# Sequence changes in a nanobody against a Lachnospiraceae metal-dependent transcriptional regulator

The target is a metal-dependent transcriptional regulator from Lachnospiraceae.

Target sequence, possibly one domain of the protein: MNITVSKENYLKAILHLKTKNGHVRAVDVAVALGVKKPSVSIAFRKLASGNLIRVHENHEVDLTENGYAIASKINDSYVTFKQFLCSIGVPEEVAEHDACRIEHYLSPESIKGIRGIMTRTAE

Starting nanobody (VHH), numbered sequentially along the chain: QVQLVESGGGLVQPGGSLRLSCAASGSISSFLSVGWYRQAPGEQRESVASMYRDGYTNYADSVKGRFTISRDNAKNTVALQMNSLKPEDTAVYYCHAILAEDGYVRHYWGQGTQVTVSS

Backbone model:
């Protein structure tokens, strides 16, 4: 099975690994995403050239402020959409699966609208 | 370097409430995010609640509706109001902050405060 890993998945993985372990290297990301290290190296070069990550001299990787904005937005989209689906009766396992697939495509306006509905119905 | 100091942990009965506080050495209005994580014995640290600079909040499914994160920029503190506590909420709670420094973001953690929910 061949899977294309988006730039957003790399940024999300870097954020998660930094939070969990305090440091991030290419091998950590390769394990987390199930991809080969050469693919990670290529992705890191593209992300760094786009000012989304910083690769330090010790080969540790951190998000820039721009990279963090993207990673946090994707995570927010995942959490919001999963919670919305659960609130309308979707089984949790299905909601997790669907939210994981859709998280990359939700606009800020759509997330705001979904939250508005959830607030009104929580009464 | 930013320092975070938690307080407010303790022992409480099921159904009870606690309010955790996190005092920050830097201005919290400049943080990209602030939040709370918890770690129970034998488990991985997990996100509980977070607040971004623009005020947007996220909560773990297990605490939604029971916990409320807030911040007080004048007092330079972040709080977690924990209501309807359950034994499953027993953990060490950590304050967490993210801010931009030197061209990238840095993560800061407090030392943790114990919350125990038992009869």
């Amino acid at each position: 099975m061949n899977i294309t890993v988006s730039k957003e998945n790399y940024l999300k993985a870097i954020l998660h690994l930094k939070t969990k372990n305090g440091h991030v290297r290419a091998v950590d990301v390769a394990v987390a995403l199930g991809v080969k290290k050469p693919s990670v190296s290529i992705a890191f070069r593209k992300l760094a050239s786009g000012n989304l990550i910083r690769v330090h001299e010790n080969h540790e990787v951190d998000l820039t402020e721009n990279g963090y904005a993207i990673a946090s937005k994707i995570n927010d989209s995942y959490v919001t959409f999963k919670q919305f689906l659960c609130s309308i009766g979707v089984p949790e396992e299905v909601a997790e699966h669907d939210a994981c697939r859709i998280e990359h495509y939700l606009s800020p306006e759509s997330i705001k609208g979904i939250r508005g509905i959830m607030t009104r119905t929580a009464e | 370097q930013v320092q975070l100091v938690e307080s407010g942990g303790g022992l409480v009965q099921p159904g009870g409430s606690l309010r955790l506080s996190c005092a920050a050495s830097g201005s919290i209005s400049s943080f990209l995010s602030v939040g709370w994580y918890r770690q129970a014995p034998g488990e991985q640290r997990e996100s509980v609640a977070s607040m971004y600079r623009d005020g947007y909040t996220n909560y773990a499914d297990s605490v939604k509706g029971r916990f409320t994160i807030s911040r007080d920029n004048a007092k330079n503190t972040v709080a977690l109001q924990m209501n309807s506590l359950k034994p499953e909420d027993t953990a060490v709670y950590y304050c967490h902050a993210i801010l931009a420094e030197d061209g990238y973001v840095r993560h800061y953690w407090g030392q943790g405060t114990q919350v125990t929910v038992s009869s």

All structures and outcomes described here are computed predictions, and none comes from an experiment.

## 1. Y52F

With Y52F, the nanobody is expected to be a much weaker binder. Y52, in CDR2, only grazes target Y68 and S72, yet removing its hydroxyl leaves the complex without a reliable predicted arrangement. Such light contacts do not explain so large a loss. The starting sequence remains the working design.

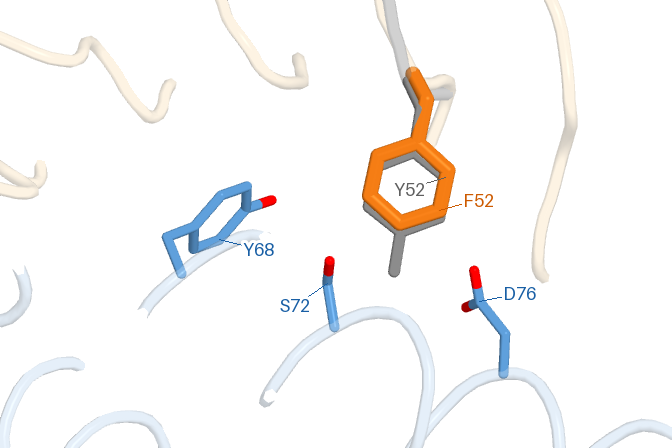
Y52F overlaid on the earlier pose near target Y68, S72 and D76, with the old side chain gray, the new one orange and target residues blue. In every panel, a dashed line is a polar contact in that particular model; the text follows the consensus of the predictions, so the two can differ.

## 2. S33L

Computed binding goes down sharply with S33L, and the change is dropped. S33, in CDR1, forms a hydrogen bond to target Y68, whereas the leucine design cannot be placed on the target with confidence. A bulky, branched side chain may not fit this close to the tyrosine ring.

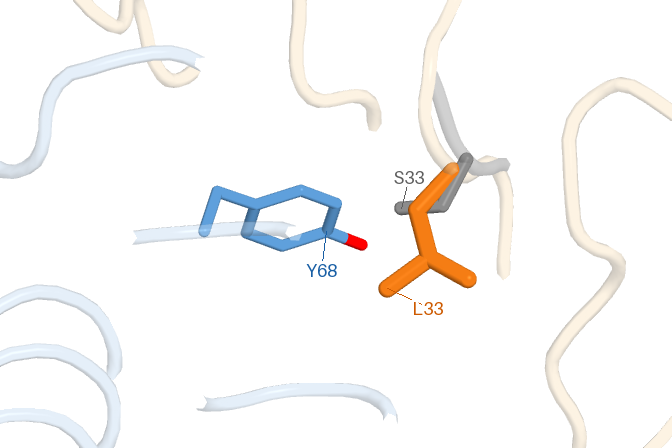
S33L overlaid on the earlier pose, beside target Y68.

## 3. L32T

L32T is expected to hurt badly and is not kept. The CDR1 leucine rests against target E65 and Y68, and with threonine no dependable binding mode emerges. Threonine is shorter, more polar and branched nearer the backbone, so it may cover this surface poorly or alter the shape of the loop.

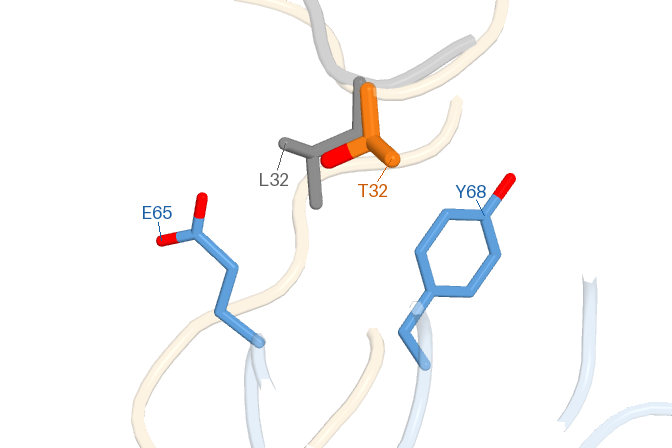
L32T overlaid on the earlier pose, with target E65 and Y68.

## 4. N58S

N58S leaves computed binding about the same, so the working design keeps asparagine. N58, in CDR2, brushes target D76 and V79, while the shorter serine retains only the faint V79 contact. Binder Y56 also loses its hydrogen bond to target T80. Neither lost contact appears essential in this design.

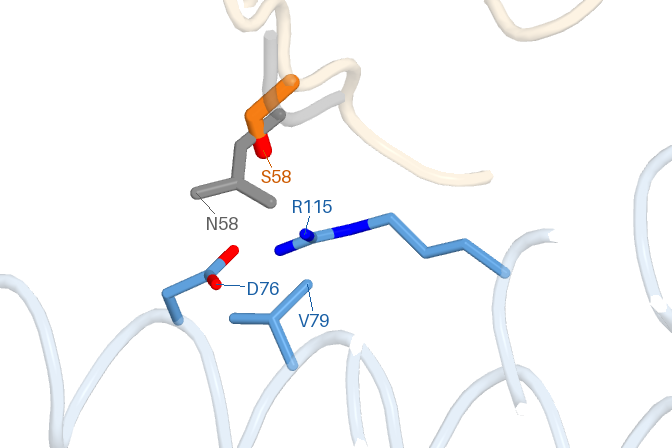
N58S with target D76, V79 and R115.

## 5. Y104I

Y104I is expected to give a stronger binder and becomes part of the working design. The CDR3 tyrosine lies against R54, H56 and D62 on the target's strands. Isoleucine keeps the packing with R54 and D62 but gives up the target histidine. A compact aliphatic group may sit more comfortably on these strands than a long aromatic one, although the contacts alone do not account for the gain.

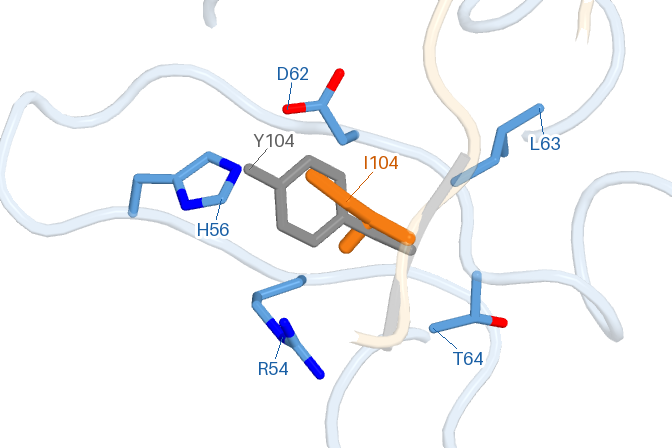
Y104I with target R54, H56, D62, L63 and T64.

## 6. Y56G/I98F

Computed binding goes down with Y56G/I98F, and neither change is carried forward. In the working design, Y56 of CDR2 packs against target R115 and forms a hydrogen bond to it, while glycine makes no lasting contact. In CDR3, F98 preserves the isoleucine's packing on target Y68 and also reaches L15.

Glycine may loosen CDR2, or the larger phenylalanine may crowd its site. Because the changes come together, the loss cannot be assigned to either.

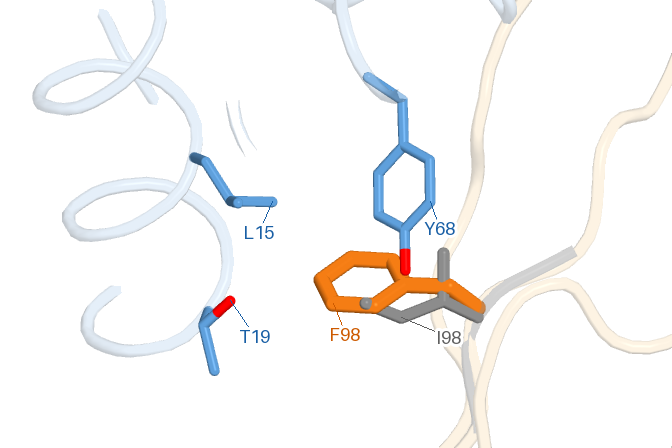
The I98F change with target L15, T19 and Y68.

## 7. Y56H

Y56H is expected to help, and the working design now carries Y56H/Y104I. Binder position 56 exchanges the tyrosine's packing and hydrogen bond with target R115 for a hydrogen bond to target D76. Histidine's smaller ring can donate a hydrogen bond to a carboxylate, which plausibly suits this acidic spot on the target helix.

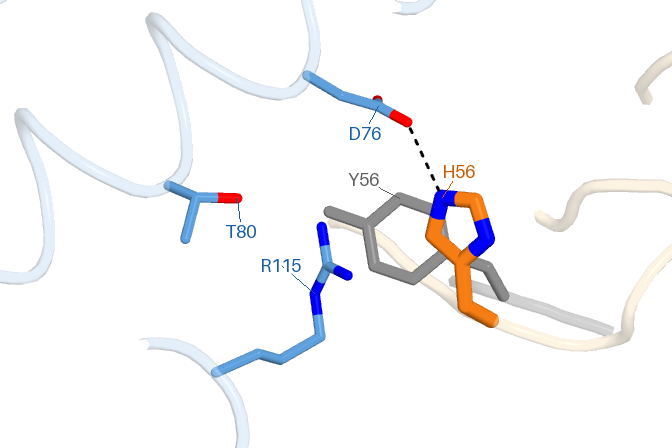
Y56H with target D76, T80 and R115.

## 8. L32T

Applied to the updated working design, L32T again sends computed binding far down and is discarded. Leucine still packs against target E65 and Y68, and the threonine design again lacks a trustworthy placement. The same result in two backgrounds suggests that the preference for leucine is independent of the changes at binder positions 56 and 104.

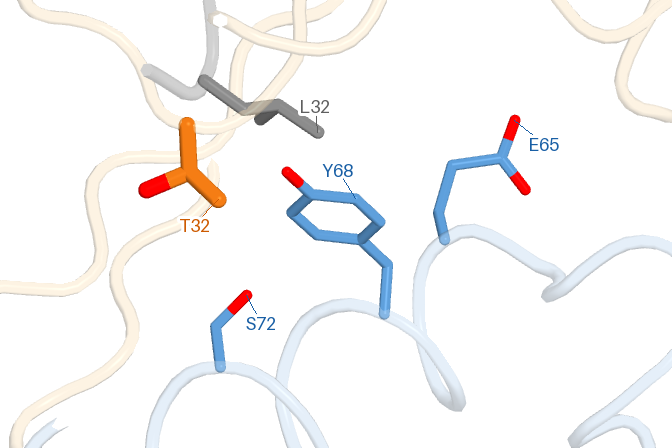
L32T with target E65, Y68 and S72.

## 9. R53L

The R53L design is expected to be a far weaker binder, so arginine stays. R53, in CDR2, forms a salt bridge with target E65 in the starting complex but only skims it in the working design. Leucine finds no consistent partner, and the nanobody shifts on the target. Losing a marginal contact hardly explains this, though arginine's charge may help orient the binder from a distance.

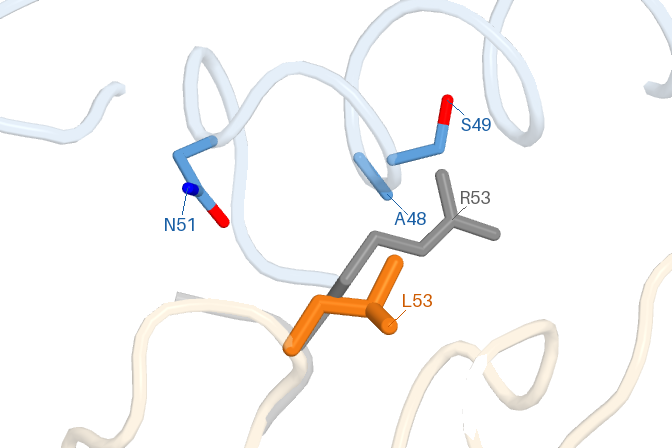
R53L with the earlier binder overlaid on the new pose, near target A48, S49 and N51.

## 10. Y59D

Y59D makes little difference to computed binding and is not adopted. This CDR2 residue forms a hydrogen bond to target Q83 through its backbone, and aspartate preserves that bond, which probably explains why so different a side chain is tolerated. Binder H56 gains packing against target R115 without a clear overall benefit.

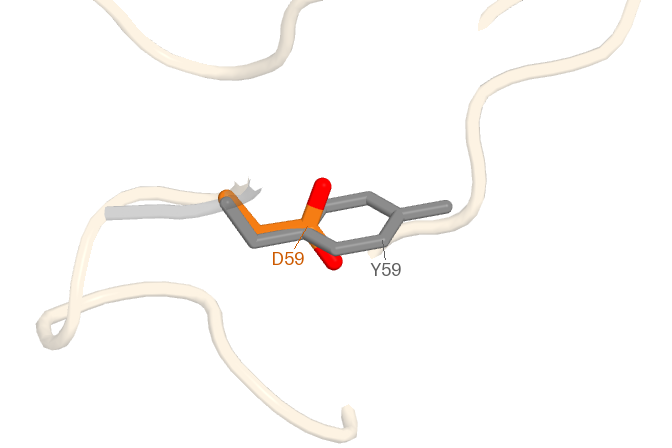
Y59D, with no target residue close enough to be drawn.

## 11. I104R

Computed binding falls steeply with I104R, and the working design retains isoleucine. I104 sits against target R54 and D62, but the arginine design yields no credible complex. Although arginine could in principle pair with D62, it also brings a long, positively charged side chain next to R54. Repulsion and poorer packing are both plausible causes.

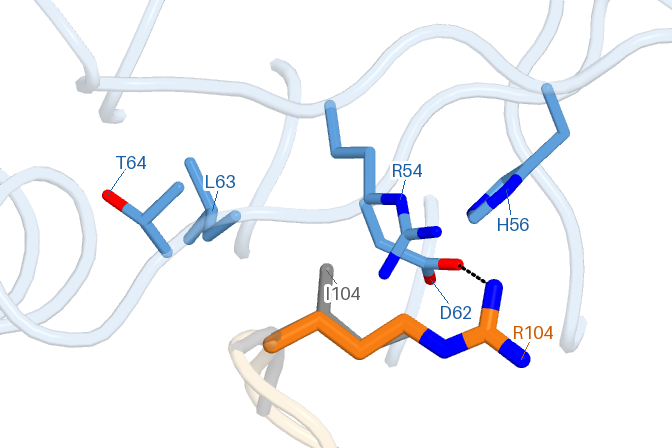
I104R with target R54, H56, D62, L63 and T64.

## 12. S33A

With S33A, computed binding is essentially unchanged, and serine is retained. The hydrogen bond to target Y68 gives way to a glancing contact, while binder H56 picks up packing on target R115. Since alanine is tolerated and leucine in design 2 is not, small size seems to matter more here than the hydroxyl.

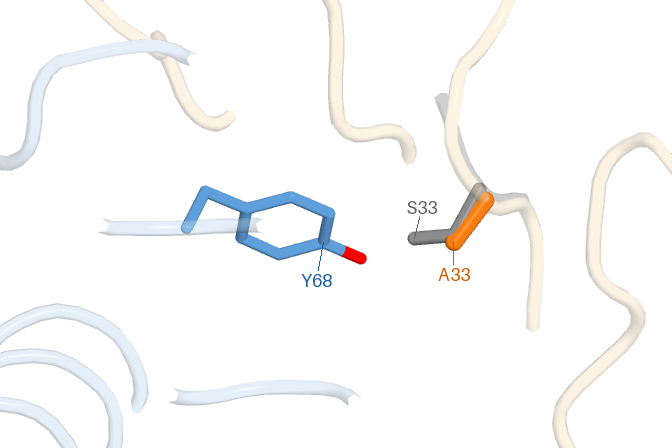
S33A beside target Y68.

## 13. R53E

R53E is expected to hurt severely and is set aside. Arginine makes only slight contact with target E65, yet with glutamate the nanobody has no well-defined position on the target. Reversing the charge may create repulsion with E65. Neutral leucine also fares badly, so the loss of arginine itself probably contributes.

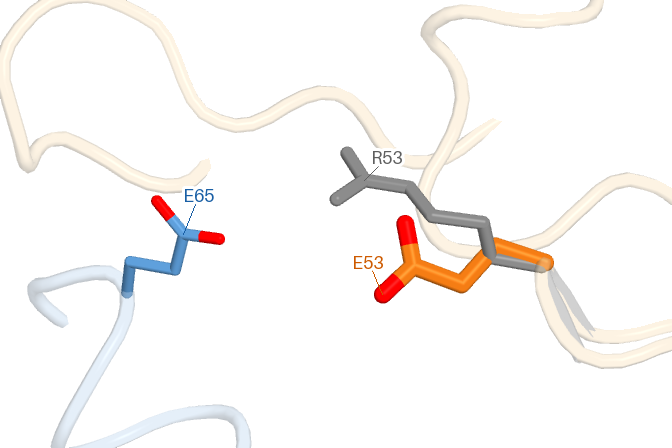
R53E overlaid on the earlier pose, beside target E65.

## 14. N58D

N58D is expected to make a weaker binder and is not carried forward. In the working design, N58 now forms a hydrogen bond to target D76 and packs against V79. Aspartate has a similar shape but lacks the amide donor, and it puts a negative charge near D76. Binder S33 also loses its hydrogen bond to target Y68. Given the earlier tolerance of serine at position 58, charge repulsion is the likelier cause.

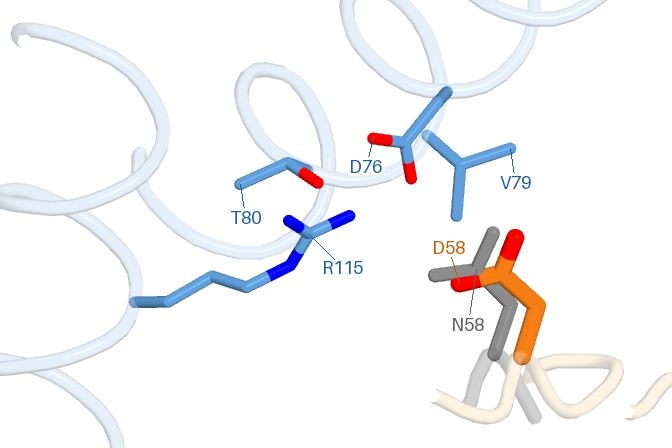
N58D with target D76, V79, T80 and R115.

## 15. D102E

Computed binding holds roughly level with D102E, leaving the working design as it is. Either residue at this CDR3 position uses its backbone to form a hydrogen bond to target R54. The charge is conserved too, so an extra methylene apparently matters little. Binder H56 again adds packing against target R115.

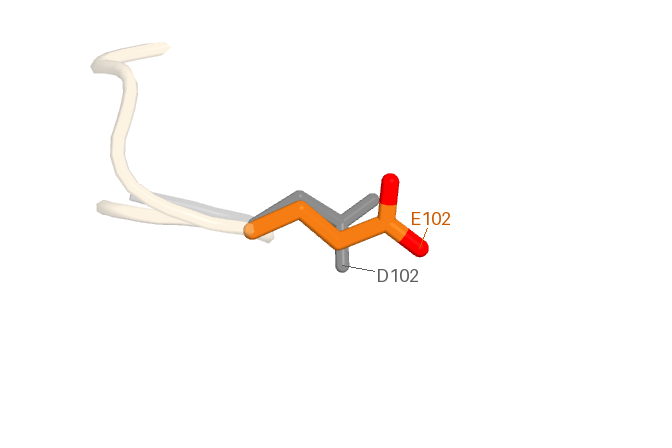
D102E, with no target residue near enough to appear.

## 16. R53G/V105F

The R53G/V105F design is expected to be a much weaker binder, and both changes are dropped. Beforehand, binder R53 lightly touches target E65, while V105 in CDR3 packs against target Y68 and shares a backbone-to-backbone hydrogen bond with L63. Afterward, no convincing bound arrangement is predicted.

Phenylalanine might crowd the backbone pairing, but both earlier replacements of R53 are very damaging on their own. The effect of V105F is therefore unresolved.

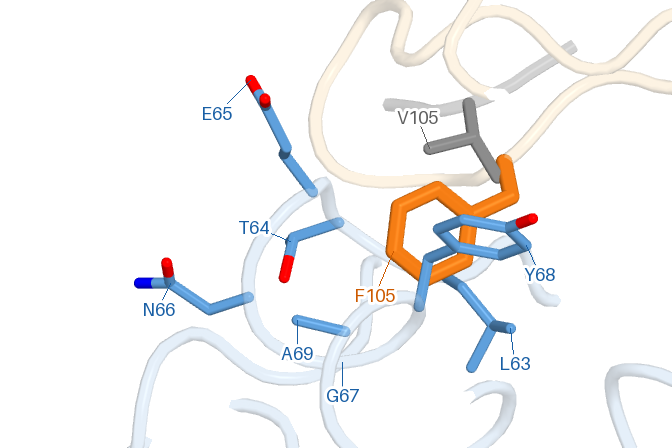
The V105F change overlaid on the earlier pose, with target residues L63 through A69.

## 17. Y52F/N58Q

Computed binding goes up with Y52F/N58Q, and both CDR2 changes enter the working design. Q58 keeps the asparagine's hydrogen bond to target D76 and its packing on V79. Y52 grazes target Y68, and F52 grazes both Y68 and S72. Elsewhere, binder H56 gains packing against target R115, and binder L32 loses its packing against target E65.

The R115 contact also appears in neutral designs, so it is unlikely to explain the gain alone. Y52F is strongly unfavorable in design 1, which suggests that its effect depends on its surroundings. The longer glutamine, the earlier Y56H/Y104I changes or both may accommodate it, and neither new change can be credited separately.

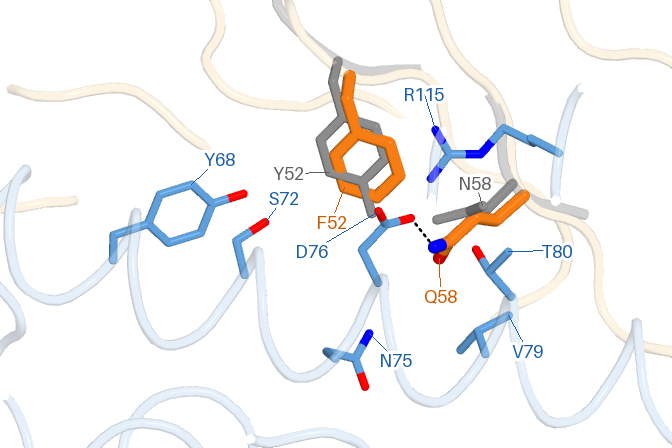
Y52F/N58Q with target Y68, S72, N75, D76, V79, T80 and R115.

## The final design and what the target favors

The best design carries Y52F/Y56H/N58Q/Y104I. It has a confidently predicted interface and is expected to be a much stronger binder than the starting nanobody.

Final sequence: QVQLVESGGGLVQPGGSLRLSCAASGSISSFLSVGWYRQAPGEQRESVASMFRDGHTQYADSVKGRFTISRDNAKNTVALQMNSLKPEDTAVYYCHAILAEDGIVRHYWGQGTQVTVSS

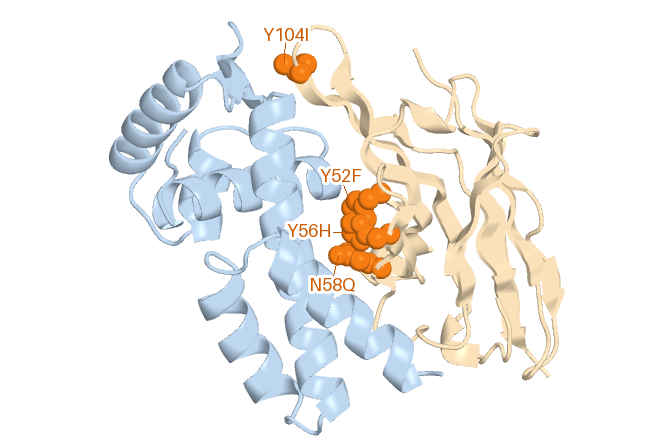
The whole final complex, with the target pale blue, the binder pale orange and the side chains that differ from the start as orange spheres.

Around target D76, V79 and R115, the predictions favor hydrogen-bond donors in CDR2. Binder H56 and Q58 both bond to D76, and they pack against R115 and V79, respectively. On the target's strands, isoleucine at binder position 104 is preferred to tyrosine for packing against R54 and D62.

Near target E65 and Y68, the predictions favor keeping binder L32, a small residue at 33 and arginine at 53, despite that arginine's sparse direct contact. Binder I98 and V105 add hydrophobic packing on Y68, and binder A100 rests against E65.

Binder positions 59, 102 and 105 make backbone hydrogen bonds to target Q83, R54 and L63, respectively, and the first two tolerate the side-chain changes tried. The framework also takes part, though its preferences are untested. Binder Y37 and W109 join H107 of CDR3 against target T19, binder D61 forms a salt bridge with target K82, and binder D61 and K64 bond to target Q83.

The predictions argue against threonine at binder position 32, a bulky residue such as leucine at 33, loss of arginine at 53, a negative charge at 58 and arginine at 104. They support F52 only alongside the other three retained changes.